Scientist: What is the target, and where does the binder sit?

Colleague: It is a dermatopontin-like protein from the snail Biomphalaria. The site spans strands and loops rich in tyrosines and charged residues. All structures and binding effects here are computed predictions, not laboratory measurements.

Scientist: The target sequence, possibly one domain of the protein, is: MPTAHVNIFLLGLALVHGYVNEFDRPFSFKCGENKIISHLSSVHDNRFEDRVFDIFCRSVSFTRNCAQSDYVNDFRKPINFVCPSKKFLTGIESYHKNEFEDRRFRFTCCTASESPGGCNTTSYLNEYDSEMTFSLPQGQGIRGLRSSFNRYYHDRRWRLTLCKL

The starting design, a helical minibinder of 91 residues, is: MLTFPEQLRKMLPELEEKIKKLEESGKDPELLDDEKHNYNFLKTLLEAYKNMTPEQKKRFIEAMGGDGVEDEDKLKEGIRQFKRFLAEMNQ

Structure prediction before any mutation:
């Protein structure tokens, strides 16, 4: 039987965890100079039919020639995005629309390696309505994101394409 | 006009047939996987509805604004209320 201290501790951990958005609200996240996105986590809430995101970056030797994509999806449509010119993911922007219970995304990518290497695509990082947590392996960067929307769950599952820096 | 559980019972065999055709074709494994998730979701929803007490069913029907499923919007509202019930039951 949990005590009040256990409940307060769990609430305190949630308060320390800084999400980049509130449910139903837009966000714009970009890494600082010479960093790439290295951690993504997300929690879904059935009452909002939306996710909050937590995003972290890792230092790399350099970043240059950064560019932001157009929005890569219409509401309820798949995302199949690859950073152009062998660039790596450094930013994510998104907004939600209650009519569709979904989000549109656009991405910022930067050159972060002189000779980027081989790539592979992860399995699904989350099940529908479940928490997503991803930490980037050392020596790699994110170059691609794939996602599909499910109209019954009102949620998305995500896969990433990771390449050697 | 079908009730919420009657609509779900109608949809499950339709999805089963679609899944069977996708398996036989082998052409689109991502769609096949997603349709299997759809089937499991609707099956779970129907089972959860059948296990509700009469009072829980009454509250669910009231939240939907009635028992009949006359269009896509009413079905979506039923699904939304089901997910809220599941979230509340896990508290």
């Amino acid at each position: 039987m949990p005590t009040a201290h256990v409940n307060i501790f769990l609430l305190g951990l949630a308060l320390v965890h800084g999400y980049v958005n509130e449910f139903d609200r837009p966000f714009s996240f970009k890494c600082g100079e010479n960093k790439i996105i290295s951690h993504l986590s997300s929690v879904h809430d059935n009452r909002f039919e939306d996710r909050v995101f937590d995003i972290f970056c890792r230092s790399v030797s350099f970043t240059r020639n950064c560019a932001q994509s157009d929005y890569v999806n219409d509401f309820r449509k798949p995302i199949n995005f690859v950073c152009p010119s062998k660039k790596f993911l450094t930013g994510i922007e998104s907004y939600h629309k209650n009519e569709f219970e979904d989000r549109r995304f656009r991405f910022t990518c930067c050159t972060a390696s002189e000779s980027p290497g081989g790539c592979n695509t992860t399995s699904y990082l989350n099940e529908y309505d479940s928490e997503m947590t991803f930490s980037l392996p050392q020596g790699q960067g994110i170059r691609g994101l794939r996602s599909s929307f499910n109209r019954y769950y009102h949620d998305r599952r995500w896969r990433l394409t990771l390449c050697k820096l | 006009m079908l009730t919420f559980p009657e609509q779900l019972r109608k949809m499950l065999p339709e999805l089963e047939e679609k899944i069977k055709k996708l398996e036989e074709s082998g052409k689109d494994p991502e769609l096949l996987d997603d349709e299997k998730h759809n089937y499991n979701f609707l099956k779970t929803l129907l089972e959860a509805y059948k296990n509700m007490t009469p009072e829980q069913k009454k509250r669910f029907i009231e939240a939907m604004g009635g028992d009949g499923v006359e269009d896509e919007d009413k079905l979506k509202e039923g699904i939304r209320q089901f997910k809220r019930f599941l979230a509340e039951m896990n508290q």

What does K83Q, in the binder's helix 4, do?

Colleague: It is predicted to be damaging. K83 forms salt bridges with target E49 and D129 and hydrogen bonds with target N46 and the Y153 backbone. The mutant cannot be placed reliably, plausibly because neutral glutamine cannot pair with those charges.

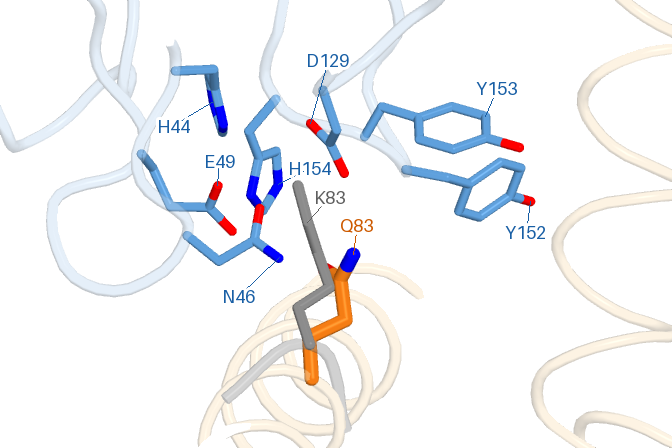
K83Q overlaid on the earlier pose near target N46, E49, D129 and Y153, with the old side chain gray, the new orange and target residues blue. Throughout, dashed lines are the polar contacts of just the one model drawn; the discussion ignores those that don't recur across predictions.

Scientist: What about D34H in helix 2 with E72D in helix 4?

Colleague: Computed binding goes down sharply. Binder D34 hydrogen bonds to target Y128 and N150, while E72 only grazes target R151. Losing D34 seems the likelier cause, but the mutations come together and the mutant's pose is uncertain.

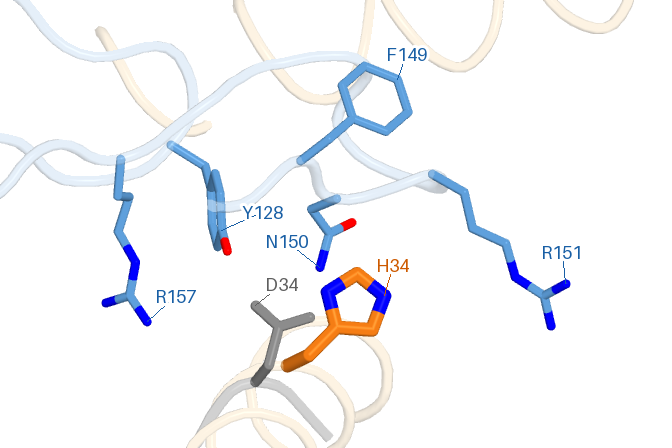
D34H overlaid on the earlier pose near target Y128, N150 and R157.

Scientist: And L42V, in helix 2?

Colleague: That is predicted to be tolerated. Leucine rests against target Y152, whereas the shorter valine keeps no lasting contact, so this packing appears dispensable. With no gain, the starting design remains the current lead.

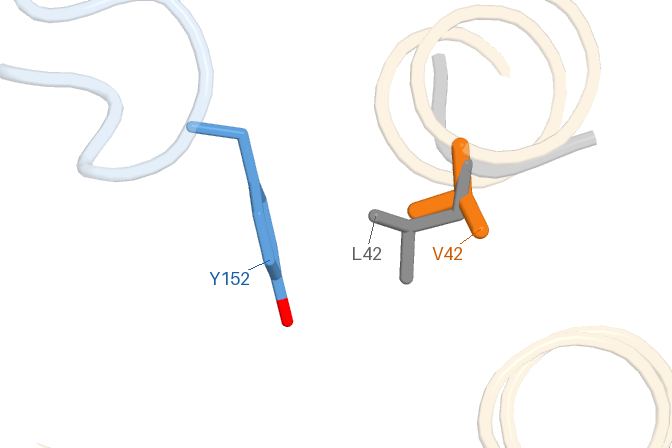
L42V beside target Y152.

Scientist: How do E72L and A87I, both in helix 4, fare?

Colleague: Computed binding goes down. The original residues merely brush target R151 and N46, respectively, and the mutant has no dependable pose. Greasy side chains may suit these polar neighbours poorly, though such faint contacts explain little.

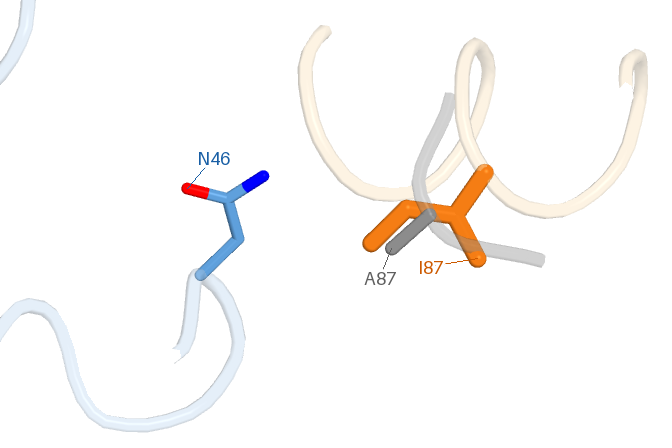
A87I beside target N46.

Scientist: What happens with R80N and K83L, on the same helix?

Colleague: The pair is predicted to be damaging. Binder R80 forms a salt bridge with target E101, as K83 does with target E49 and D129. The mutant's placement is unclear, perhaps because two positive charges facing this acidic patch are gone.

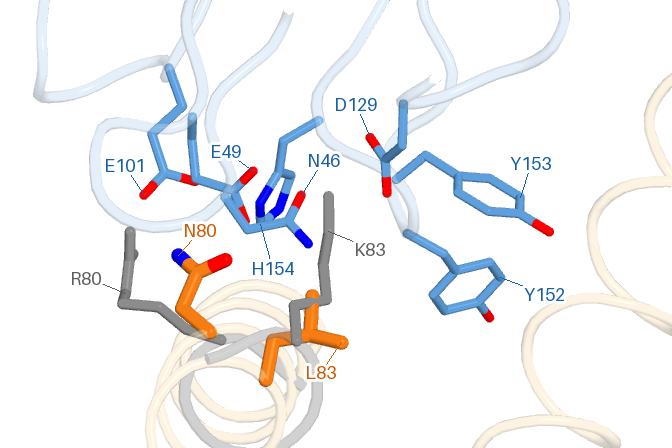
R80N and K83L overlaid on the earlier pose near target E49, E101 and D129.

Scientist: And N38Y, in helix 2?

Colleague: Computed binding goes down. Asparagine hydrogen bonds to target N150 and lies against target Y152. No convincing pose emerges with tyrosine, whose ring may be too large for that space.

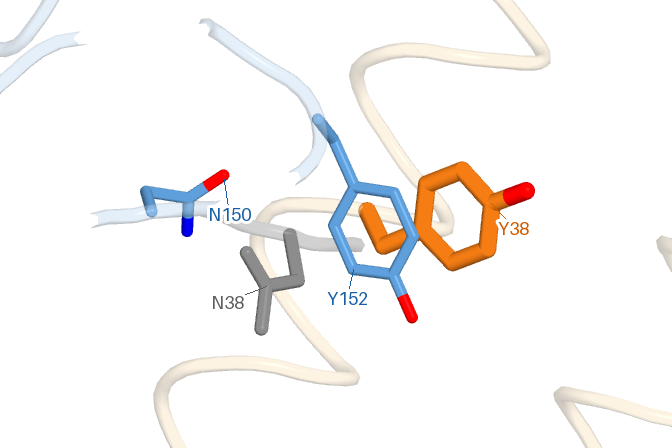
N38Y beside target N150 and Y152.

Scientist: What does R84F do in helix 4?

Colleague: It is predicted to be damaging. Arginine only skims target N46 and R47, and the mutant cannot be positioned with confidence, so the contacts leave this result unexplained.

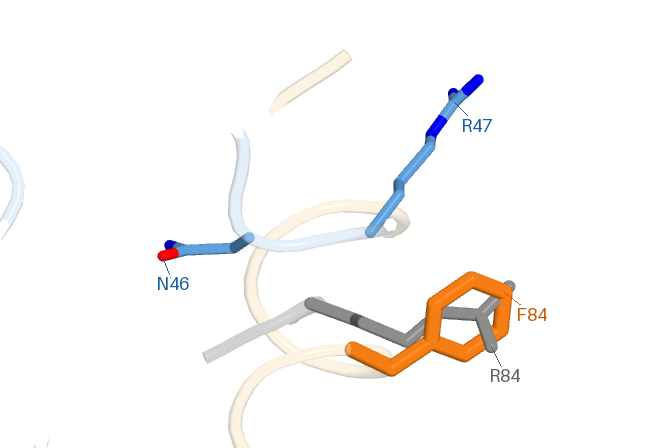
R84F beside target N46 and R47.

Scientist: How about F41L, in helix 2?

Colleague: Computed binding goes up greatly, and this mutant becomes the current lead. Both side chains sit against target Y152 and Y153, but the smaller leucine may let the helix settle better. Binder E35 gains a salt bridge with target R151, and H37 a backbone hydrogen bond to target Y153. The gain comes despite binder K18 nearing the like-charged R151, M11 losing its packing against Y152, and K83 losing its hydrogen bond to target N46.

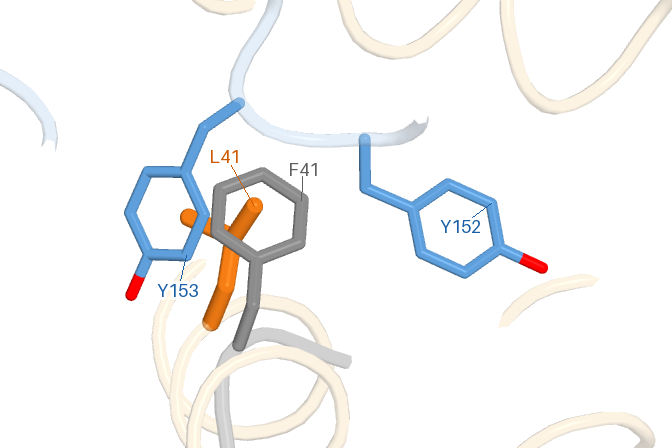
F41L beside target Y152 and Y153.

Scientist: With L41 carried forward, what do D34R and K83A do?

Colleague: They are predicted to be severely damaging. In the current lead, D34 hydrogen bonds to target Y128 and N150 and pairs with target R157, which arginine would probably repel. Alanine cannot replace K83's salt bridges to target E49 and D129. The mutant has no trustworthy pose, and either mutation could be responsible.

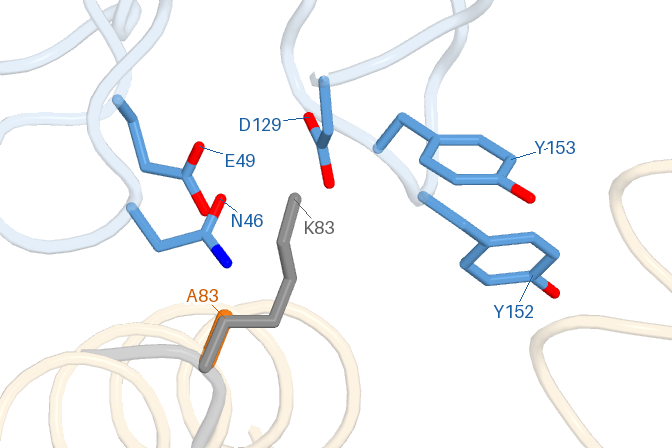
K83A overlaid on the earlier pose near target N46, E49, D129 and Y153.

Scientist: And I79M, in helix 4?

Colleague: Computed binding goes down steeply. Methionine still meets target Y152, as isoleucine does, but binder E35 and E72 both lose salt bridges to target R151. A new bridge from binder R84 to target E101 and the separation of binder K18 from R151 do not compensate. The longer side chain may shift the binder on the site.

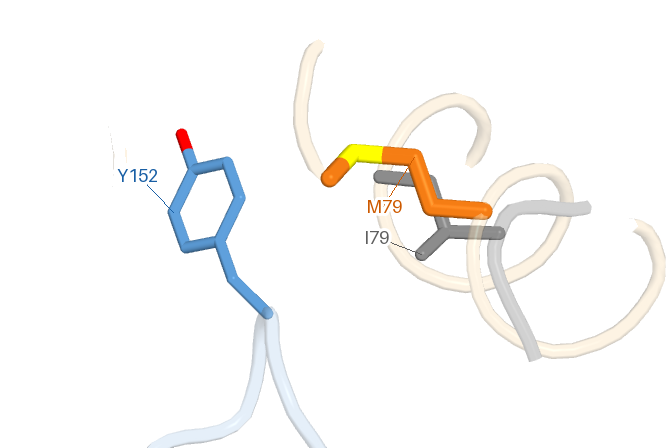
I79M beside target Y152.

Scientist: What about M11Q in helix 1 together with I79V?

Colleague: The pair is predicted to be advantageous, and both join L41 in the current lead. Binder position 11 hardly reaches target Y152 before or after. Valine keeps isoleucine's contact with that ring, and binder L75 now packs there too. A smaller residue at 79 may let helix 4 move closer, but neither mutation is tested alone.

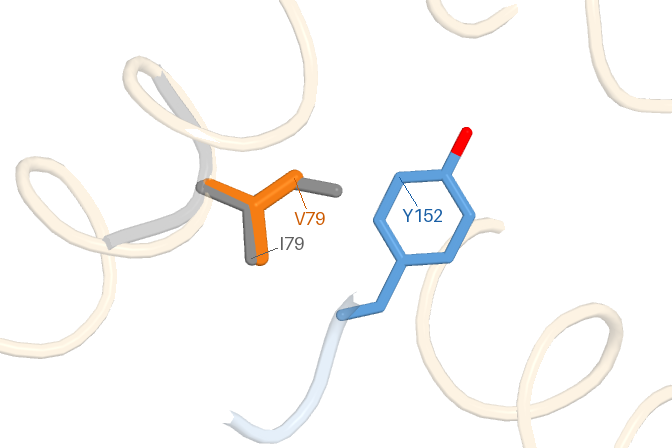
I79V beside target Y152.

Scientist: From there, what does Q11Y do?

Colleague: Computed binding goes down a long way. Where glutamine only grazes target Y152, tyrosine packs against it and hydrogen bonds to target R151. However, binder E72 loses its packing with Y152, and R80 with target E49. The bulky ring may make its contacts at the expense of helix 4's fit.

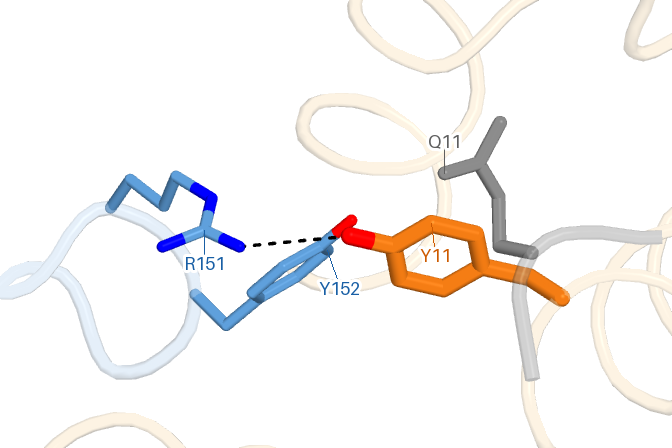
Q11Y beside target R151 and Y152.

Scientist: And M64Y in helix 3 with R84K in helix 4?

Colleague: They are predicted to be tolerated, with no gain, so the current lead stands. Neither residue at binder position 64 steadily engages the target. Lysine lies against target R47 as R84 does, suggesting that either long, basic side chain serves.

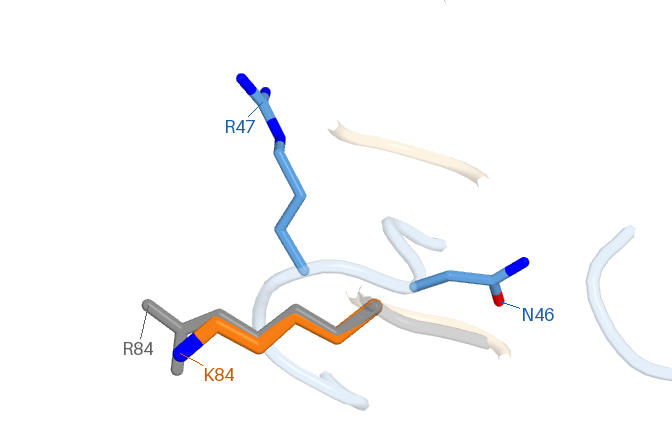
R84K beside target N46 and R47.

Scientist: How do D33E and L42F, both in helix 2, fare?

Colleague: Computed binding goes down. Binder position 33 keeps its salt bridge with target R157, and 42 its packing with target Y152. Binder D34 trades its hydrogen bond to target Y128 for links to N150 and R151, and binder E72 gains packing against R151. Meanwhile binder E30 loses its bridges to target R146 and R159. One or both larger side chains may displace the helix.

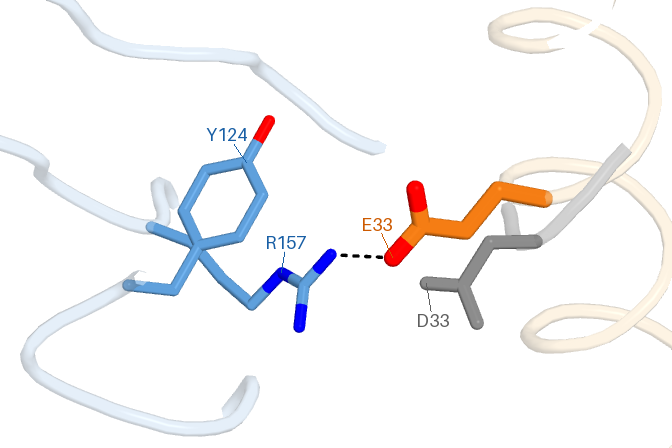
D33E beside target Y124 and R157.

Scientist: What happens with E72Q and A87D, in helix 4?

Colleague: This mutant is predicted to be strongly damaging. In the current lead, E72 forms a salt bridge with target R151 and both hydrogen bonds and packs with target Y152, whereas glutamine scarcely reaches Y152. Binder D87 and D34 gain hydrogen bonds to target N46 and N150, but binder L75, R80 and K83 lose packing with target Y152, E101 and N46, respectively. Losing E72's charge is a plausible cause, although A87D may contribute.

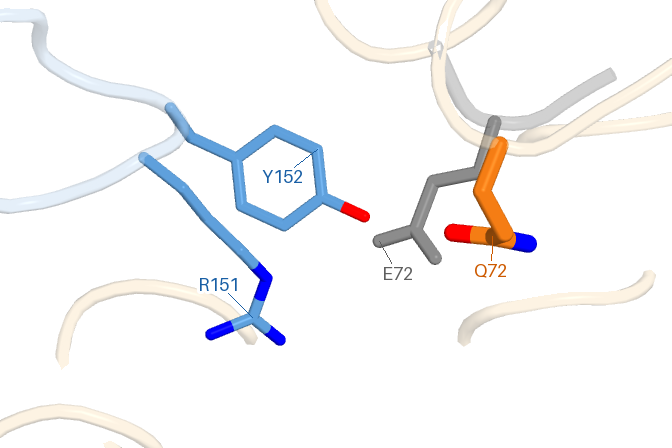
E72Q beside target R151 and Y152.

Scientist: Which design is best overall?

Colleague: The one carrying M11Q, F41L and I79V. Its computed binding is far above the start's, and its interface is confidently predicted. Its sequence is: MLTFPEQLRKQLPELEEKIKKLEESGKDPELLDDEKHNYNLLKTLLEAYKNMTPEQKKRFIEAMGGDGVEDEDKLKEGVRQFKRFLAEMNQ

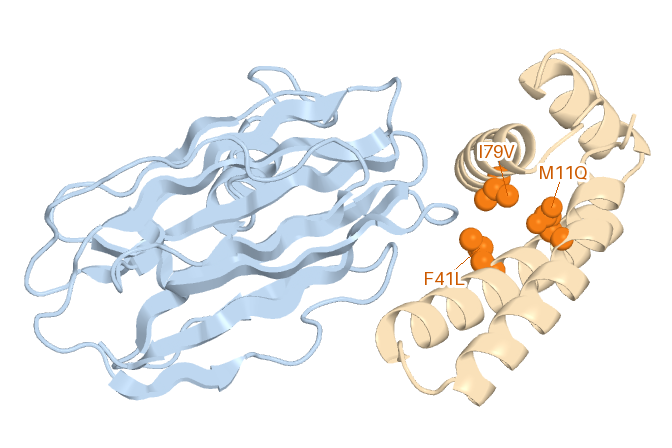
The final complex, with the target pale blue, the binder pale orange and the side chains from M11Q, F41L and I79V as orange spheres.

Scientist: So what does this target want from a binder?

Colleague: The predictions favor compact aliphatic side chains around target Y152 and Y153. Binder L41 meets both rings, while V79, L75 and the apparently dispensable L42 lie against Y152. Nearby they favor polar partners, with binder N38 at target N150 and H37 at target E127 and Y128.

They also favor matching charges around that centre. Binder E30, D33, D34, E35 and E72 face the target's arginines, while R80 and K83 face its acidic E101, E49 and D129. The roles of E30, E35, H37 and L75 rest on modelled contacts alone.

The predictions disfavor neutralizing K83, methionine at 79, and aromatic rings at binder positions 11, 38, 41 and 84. Replacing D34 or E72 also fares poorly, though always alongside another mutation. A new contact is no assurance of better predicted binding when the rest of the interface shifts with it.